The target is RlpA, an endolytic peptidoglycan transglycosylase from Alphaproteobacteria. Its binding site lies mostly on β-strands and an adjoining loop, where arginines stand among small side chains, hydrophobic patches and accessible backbone.

Target sequence: MVSTVRHALFTLAVTAGLAASGLGATDAQARGAHAQSGVASWYGPGFQGRRTANGERFNTHAMTAAHRTLPFGTRVRVTNRTNGRSVVVRINDRGPFVGGRVIDLSNASARALGVSGTARVSLARL

The binder is an antibody Fv, which starts as: VH: QVQLVQSGAEVKKPGASVKVSCKASGYTFTDFHMHWVRQAPGQGLEWMGYIDPEDGDTKYNEKFKGKATMTSDTSASTAYMELSSLRSDDTAVYYCARAADPTGTIMAYWGQGTTVTVSS VL: DIVMTQSPSTLSASVGDRVTITCKASQSISILLAWYQQKPGKAPKLLISDASKLQSGVPSRFSGSGSGTEFTLTISSLQPDDFATYFCQQLTNLPYTFGQGTKLEIK

Structure prediction before any mutation:
């Protein structure tokens, strides 16, 4: 069936593909210390006090962010490509899970970065 | 390996213009901002601005708005900075520098500098 | 503009000395500070990014520390190759201002 073929091919091909793609990831690490570009957004109203993926309560005043894969506690330099501002955030949550978006900022982080809706950003792991 | 090669020294009279070039090699030109930095004789470093070669967006230090115009030619992998209405206090070494990563802030790779001398 | 003030402006030292150069920001810049070395007639060379991250190929005798408004560059045992001018730069907001420089001279 489709799932059996998908499982076998996906597991082996994805693992091999990730190993081959490791060349590209290694290049990115060598060139820009885990640099990533994409769209940033920020947490809307209603998230204050909800638990994040690392178990903390979300605090709109803390310099924190969500990222799909970076380890919790990772410090990230986020640069707004429109205005040249940079901030440092700590990863404490997972997401965003929308194509093209790379980070969701706390309210405090978005304000410091000059983001009111979305912005194109560059990320560098510190 | 990343290289930035700048155009040669220029001697100009007051009122003239000069266009300094910065040819990039060893990387994808459009992936990184190109910064320009000035150093007057015996003085420190002064950040002038940057260009994003991907879309031509620029950010200037307010001190140099109207004086400097930054452009790029992606087909030639070359950044340019034009200085207009030159005065003697525009005499300086002008550097191009590439960002360390796509964040566009840290200047890891530098051109050799272009000396512009403005004298009557 | 964020003003970056370096001290001292000139430092005389001998080979083998431990030297410390300070950079103060007029407002908090978190850890978003770089250090550069410049020798006469040459372009600046990036030594340290993000206050403390040593760049590839830079000798381990160089180190950086600090956050907020006060930062230091330390050379643990000065070598002949280290006599140069050193600059800090803040990278939080436009314009990305430099400190005025610290000239490190042979005593």
């Amino acid at each position: 069936m489709v799932s059996t073929v998908r499982h076998a091919l996906f597991t082996l091909a994805v693992t091999a593909g990730l190993a081959a793609s490791g060349l590209g990831a290694t290049d990115a690490q060598a060139r820009g210390a885990h640099a990533q570009s994409g769209v940033a957004s920020w947490y809307g109203p209603g998230f204050q006090g909800r638990r994040t993926a690392n178990g903390e309560r979300f605090n709109t005043h803390a310099m924190t962010a969500a990222h799909r894969t970076l380890p919790f506690g990772t410090r990230v330099r986020v640069t707004n490509r429109t205005n040249g501002r940079s901030v440092v955030v700590r990863i404490n949550d997972r997401g965003p899970f929308v194509g093209g978006r790379v980070i969701d900022l706390s309210n405090a982080s978005a304000r410091a970065l000059g983001v009111s809706g979305t912005a194109r950003v560059s990320l560098a792991r510190l | 390996q990343v290289q930035l090669v700048q155009s040669g020294a220029e001697v100009k009279k007051p009122g003239a213009s000069v266009k300094v070039s910065c040819k990039a090699s060893g990387y994808t030109f459009t992936d990184f901002h190109m910064h320009w930095v000035r150093q007057a004789p015996g003085q420190g470093l002064e950040w002038m601005g940057y260009i994003d070669p991907e879309d031509g967006d620029t950010k200037y230090n307010e001190k140099f708005k109207g004086k400097a115009t930054m452009t790029s030619d992606t087909s030639a992998s070359t950044a340019y900075m034009e200085l207009s209405s030159l005065r003697s206090d525009d005499t300086a070494v002008y550097y191009c520098a590439r960002a360390a990563d796509p964040t566009g802030t840290i200047m890891a790779y530098w051109g050799q500098g272009t000396t512009v001398t403005v004298s009557s | 503009d964020i003003v970056m003030t370096q001290s001292p402006s000139t430092l005389s030292a001998s080979v083998g000395d431990r030297v410390t150069i300070t950079c103060k920001a007029s407002q908090s810049i978190s850890i978003l500070l770089a250090w550069y070395q410049q020798k006469p007639g040459k372009a600046p060379k990036l030594l340290i990014s993000d206050a403390s991250k040593l760049q590839s190929g830079v000798p381990s005798r160089f180190s950086g520390s600090g956050s907020g408004t006060e930062f230091t560059l330390t050379i643990s045992s000065l070598q002949p190759d280290d006599f140069a001018t050193y600059f800090c730069q803040q990278l939080t907001n436009l314009p990305y201002t430099f400190g005025q420089g610290t000239k490190l001279e042979i005593k």

All structures and binding effects described here are computed, and none has been measured. H: and L: mark the antibody's heavy and light chains, and residues without a prefix belong to the target. Numbering is sequential along each chain.

At the start, H:Asp101 and L:Asp50 form salt bridges with Arg77, while H:Ile106 and L:Leu32 lie against it. H:Asp52 pairs with Arg81, CDR-H3 reaches Ala35, Ser122 and Ala124, and the light chain follows the stretch from Gly84 to Val88. Each trial makes one or two swaps in the running best.

## Trial 1: H:I106D and L:L32W

Together, H:I106D and L:L32W are predicted to weaken binding greatly. H:Ile106 in CDR-H3 rests against Arg77, and L:Leu32 in CDR-L1 touches Arg77, Ser86, Val87 and Val88. The variant has no reliable pose, so its contacts are unknown. Tryptophan may be too bulky, or aspartate costly to bury. The starting design remains the running best.

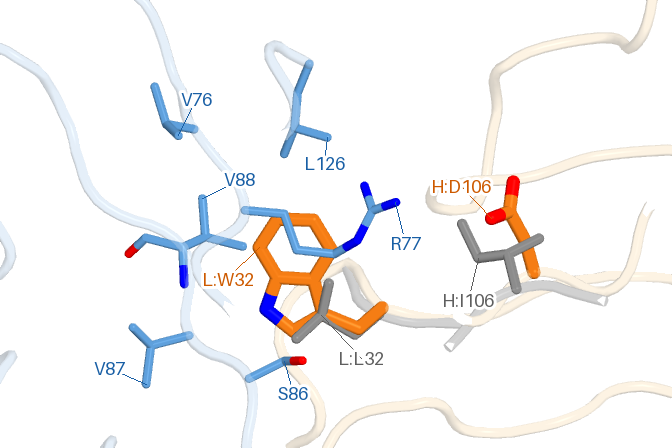
L:L32W and H:I106D are overlaid on the earlier pose near Arg77 and Ser86 to Val88, with old side chains gray, new ones orange and target residues blue. Here and below, any dashes link polar atoms that lie close in one sampled model; the text follows the consensus of the predictions, so the two can differ.

## Trial 2: H:G56D and L:N93I

The pair H:G56D and L:N93I is favored by the calculation. In CDR-L3, L:Asn93 only grazes Arg85, whereas isoleucine settles against it, plausibly using the hydrocarbon part of the arginine. Neither glycine nor aspartate at H:56 in CDR-H2 holds a steady target contact. The new packing is a likely explanation, although neither swap is tested alone. Both are carried forward.

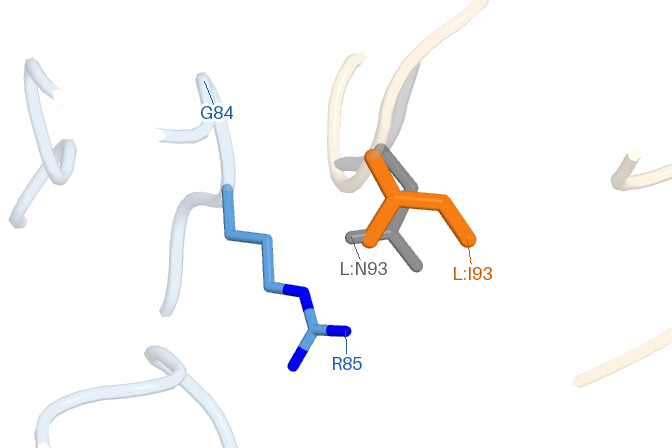
L:N93I is shown beside Gly84 and Arg85.

## Trial 3: L:L32G

L:L32G is expected to hurt badly. Glycine removes the side chain that lies between Arg77 and the Ser86 to Val88 strand, and the antibody can no longer be placed with confidence. An empty space and a more flexible loop could both contribute. The leucine stays.

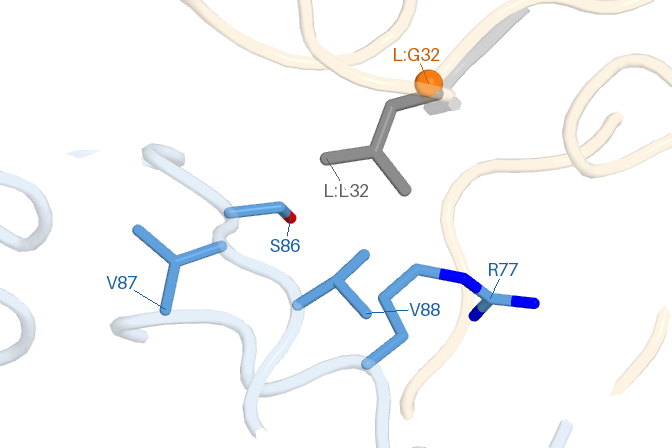
L:L32G is overlaid on the earlier pose with Arg77, Ser86, Val87 and Val88.

## Trial 4: L:Y96R

With L:Y96R, the design is a better predicted binder. Both tyrosine and arginine at this CDR-L3 position hydrogen-bond to the backbone of Gly84. The gains appear in CDR-H3, where H:Thr103 now touches Thr79 and H:Thr105 hydrogen-bonds to Arg77. Since CDR-L3 adjoins the heavy chain, arginine may help indirectly by changing how CDR-H3 sits. The swap joins the running best.

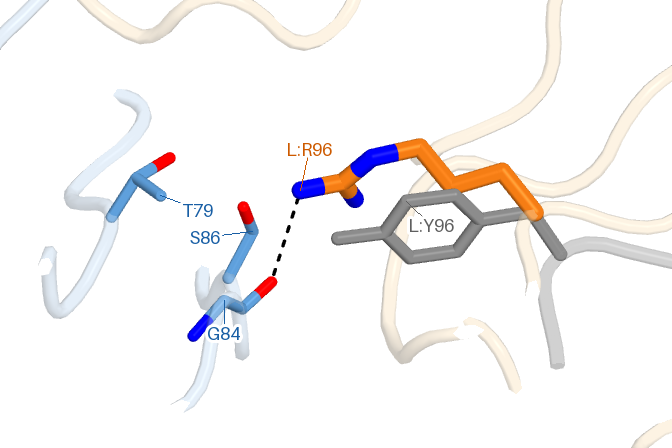
L:Y96R appears with Thr79, Gly84 and Ser86.

## Trial 5: H:H33Y and H:P102F

Combining H:H33Y with H:P102F is predicted to be harmful. In CDR-H1, tyrosine reaches Arg81, where H:His33 has no lasting contact. In CDR-H3, phenylalanine keeps the backbone hydrogen bond to Ser122 but loses the packing of H:Pro102, which in the running best is against the target's Ala33. Losing proline's fit and rigidity may outweigh the new contact, though either swap could be responsible. Neither is kept.

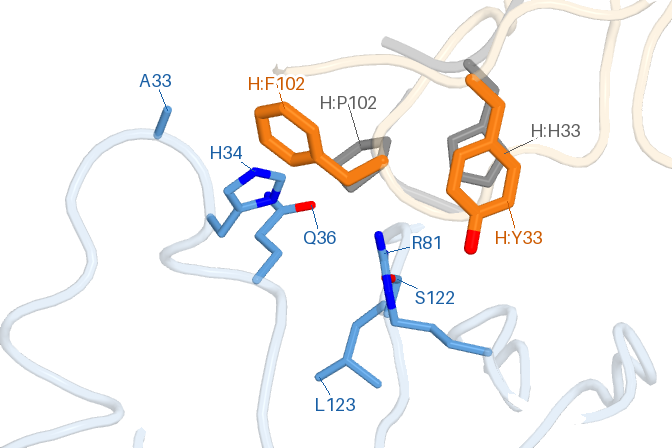
H:P102F and H:H33Y are shown with the target's Ala33, Arg81 and Ser122.

## Trial 6: L:L32I

L:L32I is strongly disfavored by the calculation. Isoleucine touches Arg77, Ser86, Val87 and Val88 just as leucine does, and the only loss is the packing of H:Thr103 against Thr79, so the contacts hardly explain so large an effect. Isoleucine branches closer to the backbone, and together with the glycine and tryptophan variants this suggests that the position depends on leucine's exact shape. The running best is unchanged.

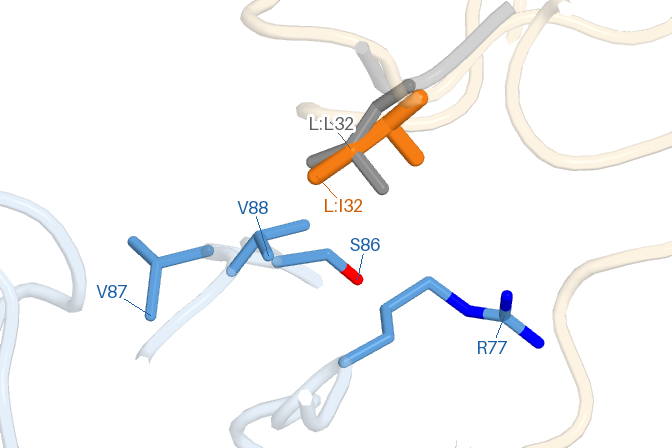
L:L32I is drawn among Arg77, Ser86, Val87 and Val88.

## Trial 7: L:T92L

The swap L:T92L gives a poorer predicted binder. This CDR-L3 residue bonds to Ser86 backbone to backbone, which leucine also does, and the backbone of L:Leu91 even gains a hydrogen bond to Ser86. The contacts do not account for the decline. Perhaps the smaller, polar threonine suits the loop better, and it is retained.

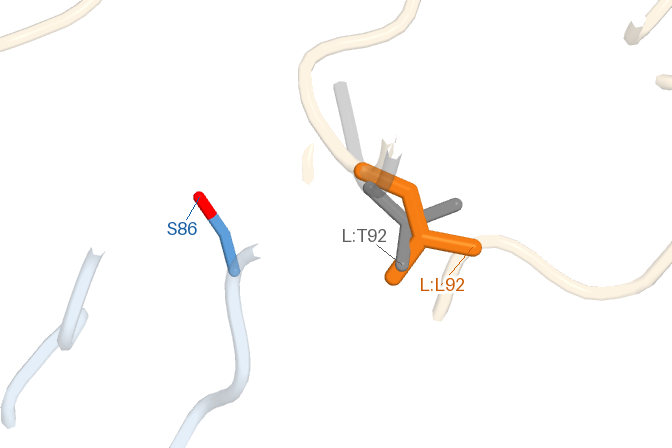
L:T92L is shown next to Ser86.

## Trial 8: H:F32L and H:H33S

H:F32L and H:H33S together are predicted to strengthen binding. Neither CDR-H1 position has a steady target contact before or after. Elsewhere, however, H:Glu54 gains a salt bridge with Arg81, and the backbone of H:Thr103 gains a hydrogen bond to Thr79. Smaller side chains in CDR-H1 may give the neighboring loops room to settle onto the target. Their separate effects are unknown, and both swaps enter the running best.

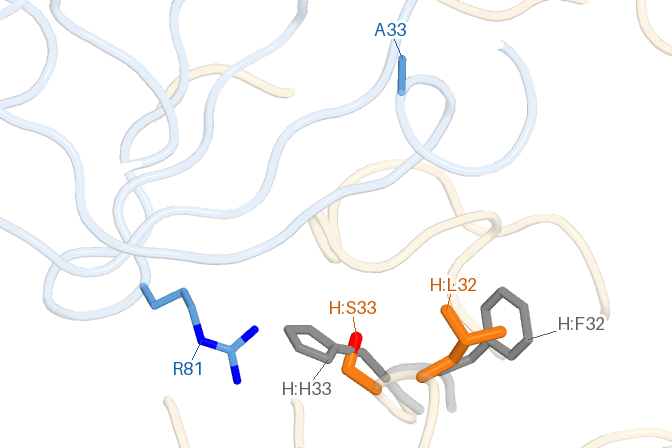
H:F32L and H:H33S appear with the target's Ala33 and Arg81.

## Trial 9: H:T103S and H:I106T

Making H:T103S and H:I106T is expected to hurt. Serine preserves the hydrogen bonds of H:Thr103 to Arg77 and Thr79 and still touches Ser122, but it lacks threonine's methyl group and gives up packing against Thr79, Leu123 and Ala124. Threonine at H:106 loses isoleucine's contact with Arg77.

H:Asp55 and H:Lys59 gain polar contacts with Arg81, and L:Ile93 recovers packing against Arg85 that has lapsed in the running best. These apparently cannot make up for a looser CDR-H3, and both swaps are dropped.

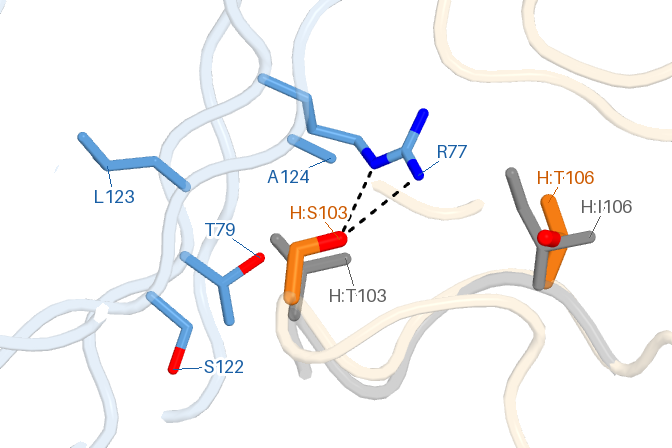
H:T103S and H:I106T are shown with Arg77, Thr79 and Ser122 to Ala124.

## Trial 10: L:L94Y

L:L94Y is predicted to be very harmful. L:Leu94 in CDR-L3 rests on Gly84, and tyrosine extends this contact to Asn83, while the L:Leu91 backbone bonds to Ser86. The heavy chain, though, loses the H:Glu54 salt bridge with Arg81, the H:Thr103 backbone bond to Thr79 and the H:Thr105 packing against Arg77. The larger ring seems to gain local contact at the expense of the heavy chain's fit, and it is not adopted.

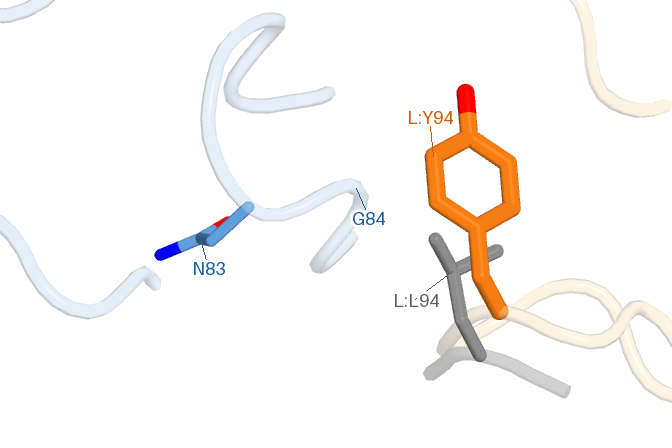
L:L94Y is drawn beside Asn83 and Gly84.

## Trial 11: L:S30D and L:D50I

The variant with L:S30D and L:D50I is a much poorer predicted binder. Position L:30 only brushes Val88 with either side chain. In CDR-L2, isoleucine keeps the contact of L:Asp50 with Leu126 but cannot replace its salt bridge with Arg77. H:Thr105 and H:Ile106 also stop packing against Arg77, as does H:Thr103 against Thr79. The aspartate may hold the arginine in place for its other partners, though L:S30D could share the blame. Both swaps are discarded.

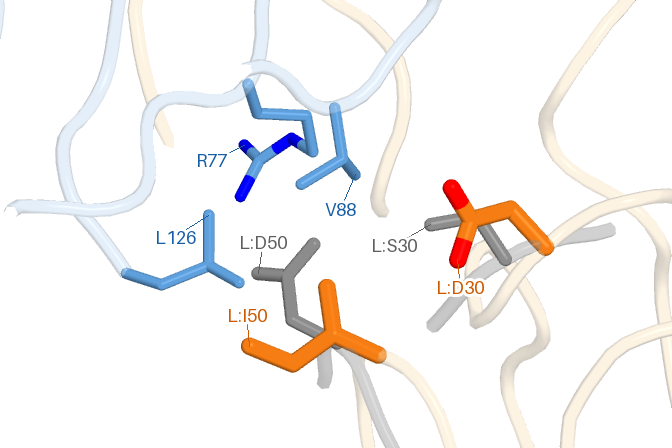
L:D50I and L:S30D appear with Arg77, Val88 and Leu126.

## Trial 12: H:A99S and H:I106T

H:A99S paired with H:I106T is disfavored by the calculation. Neither alanine nor serine at H:99 engages the target steadily, and threonine at H:106 again loses the contact with Arg77. H:Lys59 gains a bond to the Arg81 backbone, and L:Ile93 meets Arg85. The resemblance to trial 9 points toward the shared loss of isoleucine, without isolating it. The running best stands.

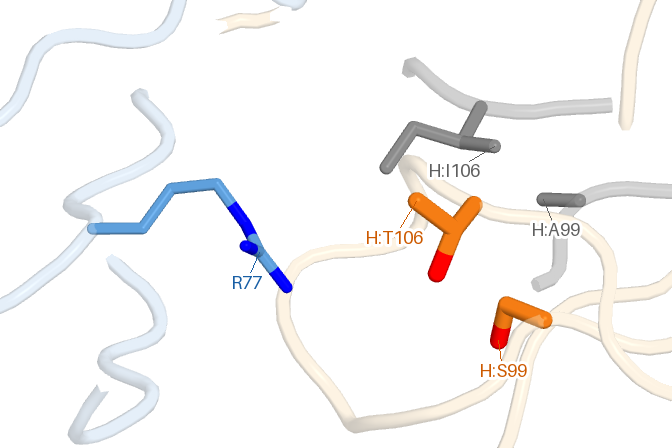
H:I106T and H:A99S are shown with Arg77.

## Trial 13: H:T105L and L:R96Y

H:T105L with the reversal L:R96Y is predicted to weaken binding sharply. H:Thr105 both touches and hydrogen-bonds to Arg77, whereas leucine has no hydroxyl and lies against Thr79 instead. Tyrosine at L:96 keeps the bond to the Gly84 backbone. H:Thr103 loses its hold on Thr79 and H:Asp101 leaves Ala124, while new links form from H:Glu54 to Arg31 and from H:Lys59 to the Arg81 backbone. Given trial 4, both swaps may unsettle CDR-H3, and neither is carried forward.

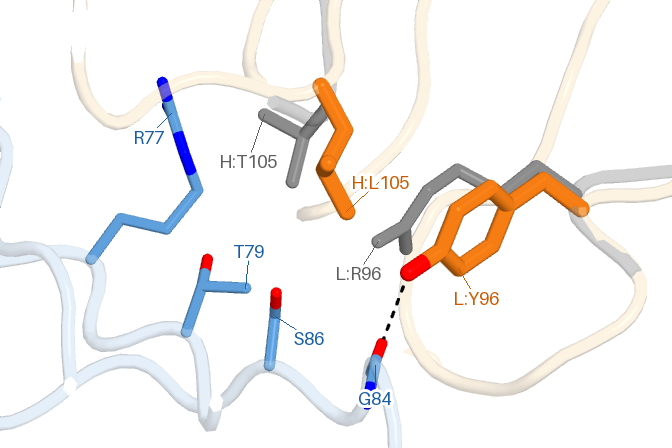
H:T105L and L:R96Y are drawn with Arg77, Thr79, Gly84 and Ser86.

## Trial 14: H:T103E and L:D50E

Introducing H:T103E and L:D50E is expected to hurt severely. H:Thr103 fits among Arg77, Thr79 and Ser122 to Ala124, while L:Asp50 pairs with Arg77 and touches Leu126. No dependable pose emerges for the variant. Glutamate may be too long and charged for the threonine's niche, and at L:50 its extra length could spoil the salt bridge despite the conserved charge. Both are set aside.

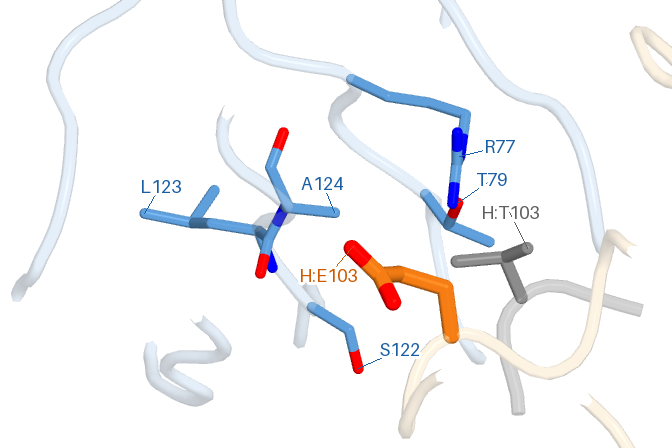
H:T103E is shown with Arg77, Thr79 and Ser122 to Ala124.

## Trial 15: H:P102N and L:L94Y

H:P102N and L:L94Y yield a far poorer predicted binder. Asparagine trades proline's contact with Ala35 for hydrogen bonds to Ser37 and the Gln36 backbone, and it touches Ser122 while keeping its backbone bond there. Tyrosine again reaches Asn83 as well as Gly84. The pose shifts, with the same gain at L:Leu91 and the same heavy-chain losses as in trial 10. L:L94Y alone could explain the outcome, leaving the effect of asparagine uncertain. Neither swap is kept.

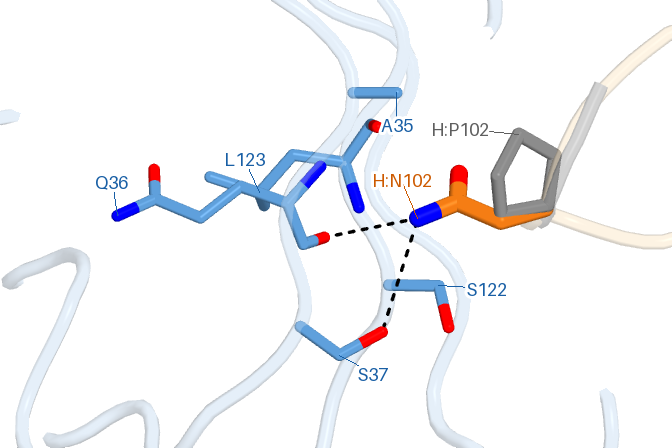
H:P102N appears near Ala35, Gln36, Ser37 and Ser122, with the old binder overlaid on the new pose.

## What this target wants

The best design overall comes from trial 8. It carries H:F32L, H:H33S, H:G56D, L:N93I and L:Y96R, has a confidently modelled interface, and is a far better predicted binder than the start.

Final sequence: VH: QVQLVQSGAEVKKPGASVKVSCKASGYTFTDLSMHWVRQAPGQGLEWMGYIDPEDDDTKYNEKFKGKATMTSDTSASTAYMELSSLRSDDTAVYYCARAADPTGTIMAYWGQGTTVTVSS VL: DIVMTQSPSTLSASVGDRVTITCKASQSISILLAWYQQKPGKAPKLLISDASKLQSGVPSRFSGSGSGTEFTLTISSLQPDDFATYFCQQLTILPRTFGQGTKLEIK

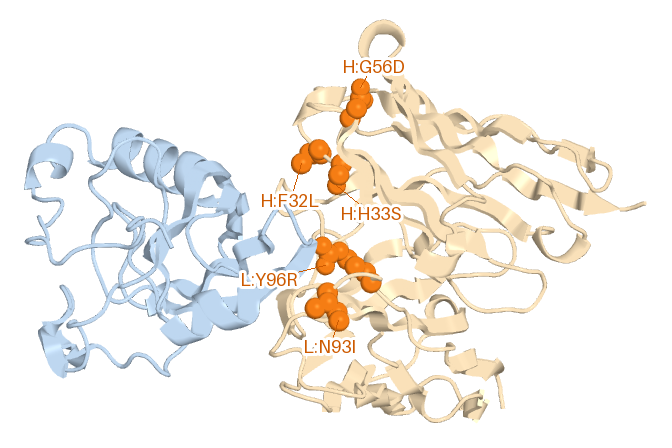
The whole final complex shows the target in pale blue and the binder in pale orange, with side chains that differ from the start as orange spheres.

The predictions favor a binder that surrounds Arg77, with aspartates at H:101 and L:50 for its charge, a threonine at H:105 for hydrogen bonding, and H:Ile106 and L:Leu32 for nonpolar packing. Beside them, H:Thr103 combines hydrogen bonds with a close fit against Thr79 and Ser122 to Ala124, and compact H:Pro102 meets Ala35. Arg81 takes the acidic partners H:Asp52 and H:Glu54. Along Gly84 to Ser86, the preferred residues are threonine at L:92, leucine at L:94 and arginine at L:96. Smaller side chains at H:32 and H:33 are favored as a pair, though neither contacts the target steadily.

The calculations argue against reshaping L:Leu32, adding bulk at L:92 or L:94, trimming the packing of CDR-H3, or removing partners of Arg77. Extra contacts with Arg81 or Asn83 do not rescue variants that loosen this core, so a swap is best judged by its predicted effect across the whole interface.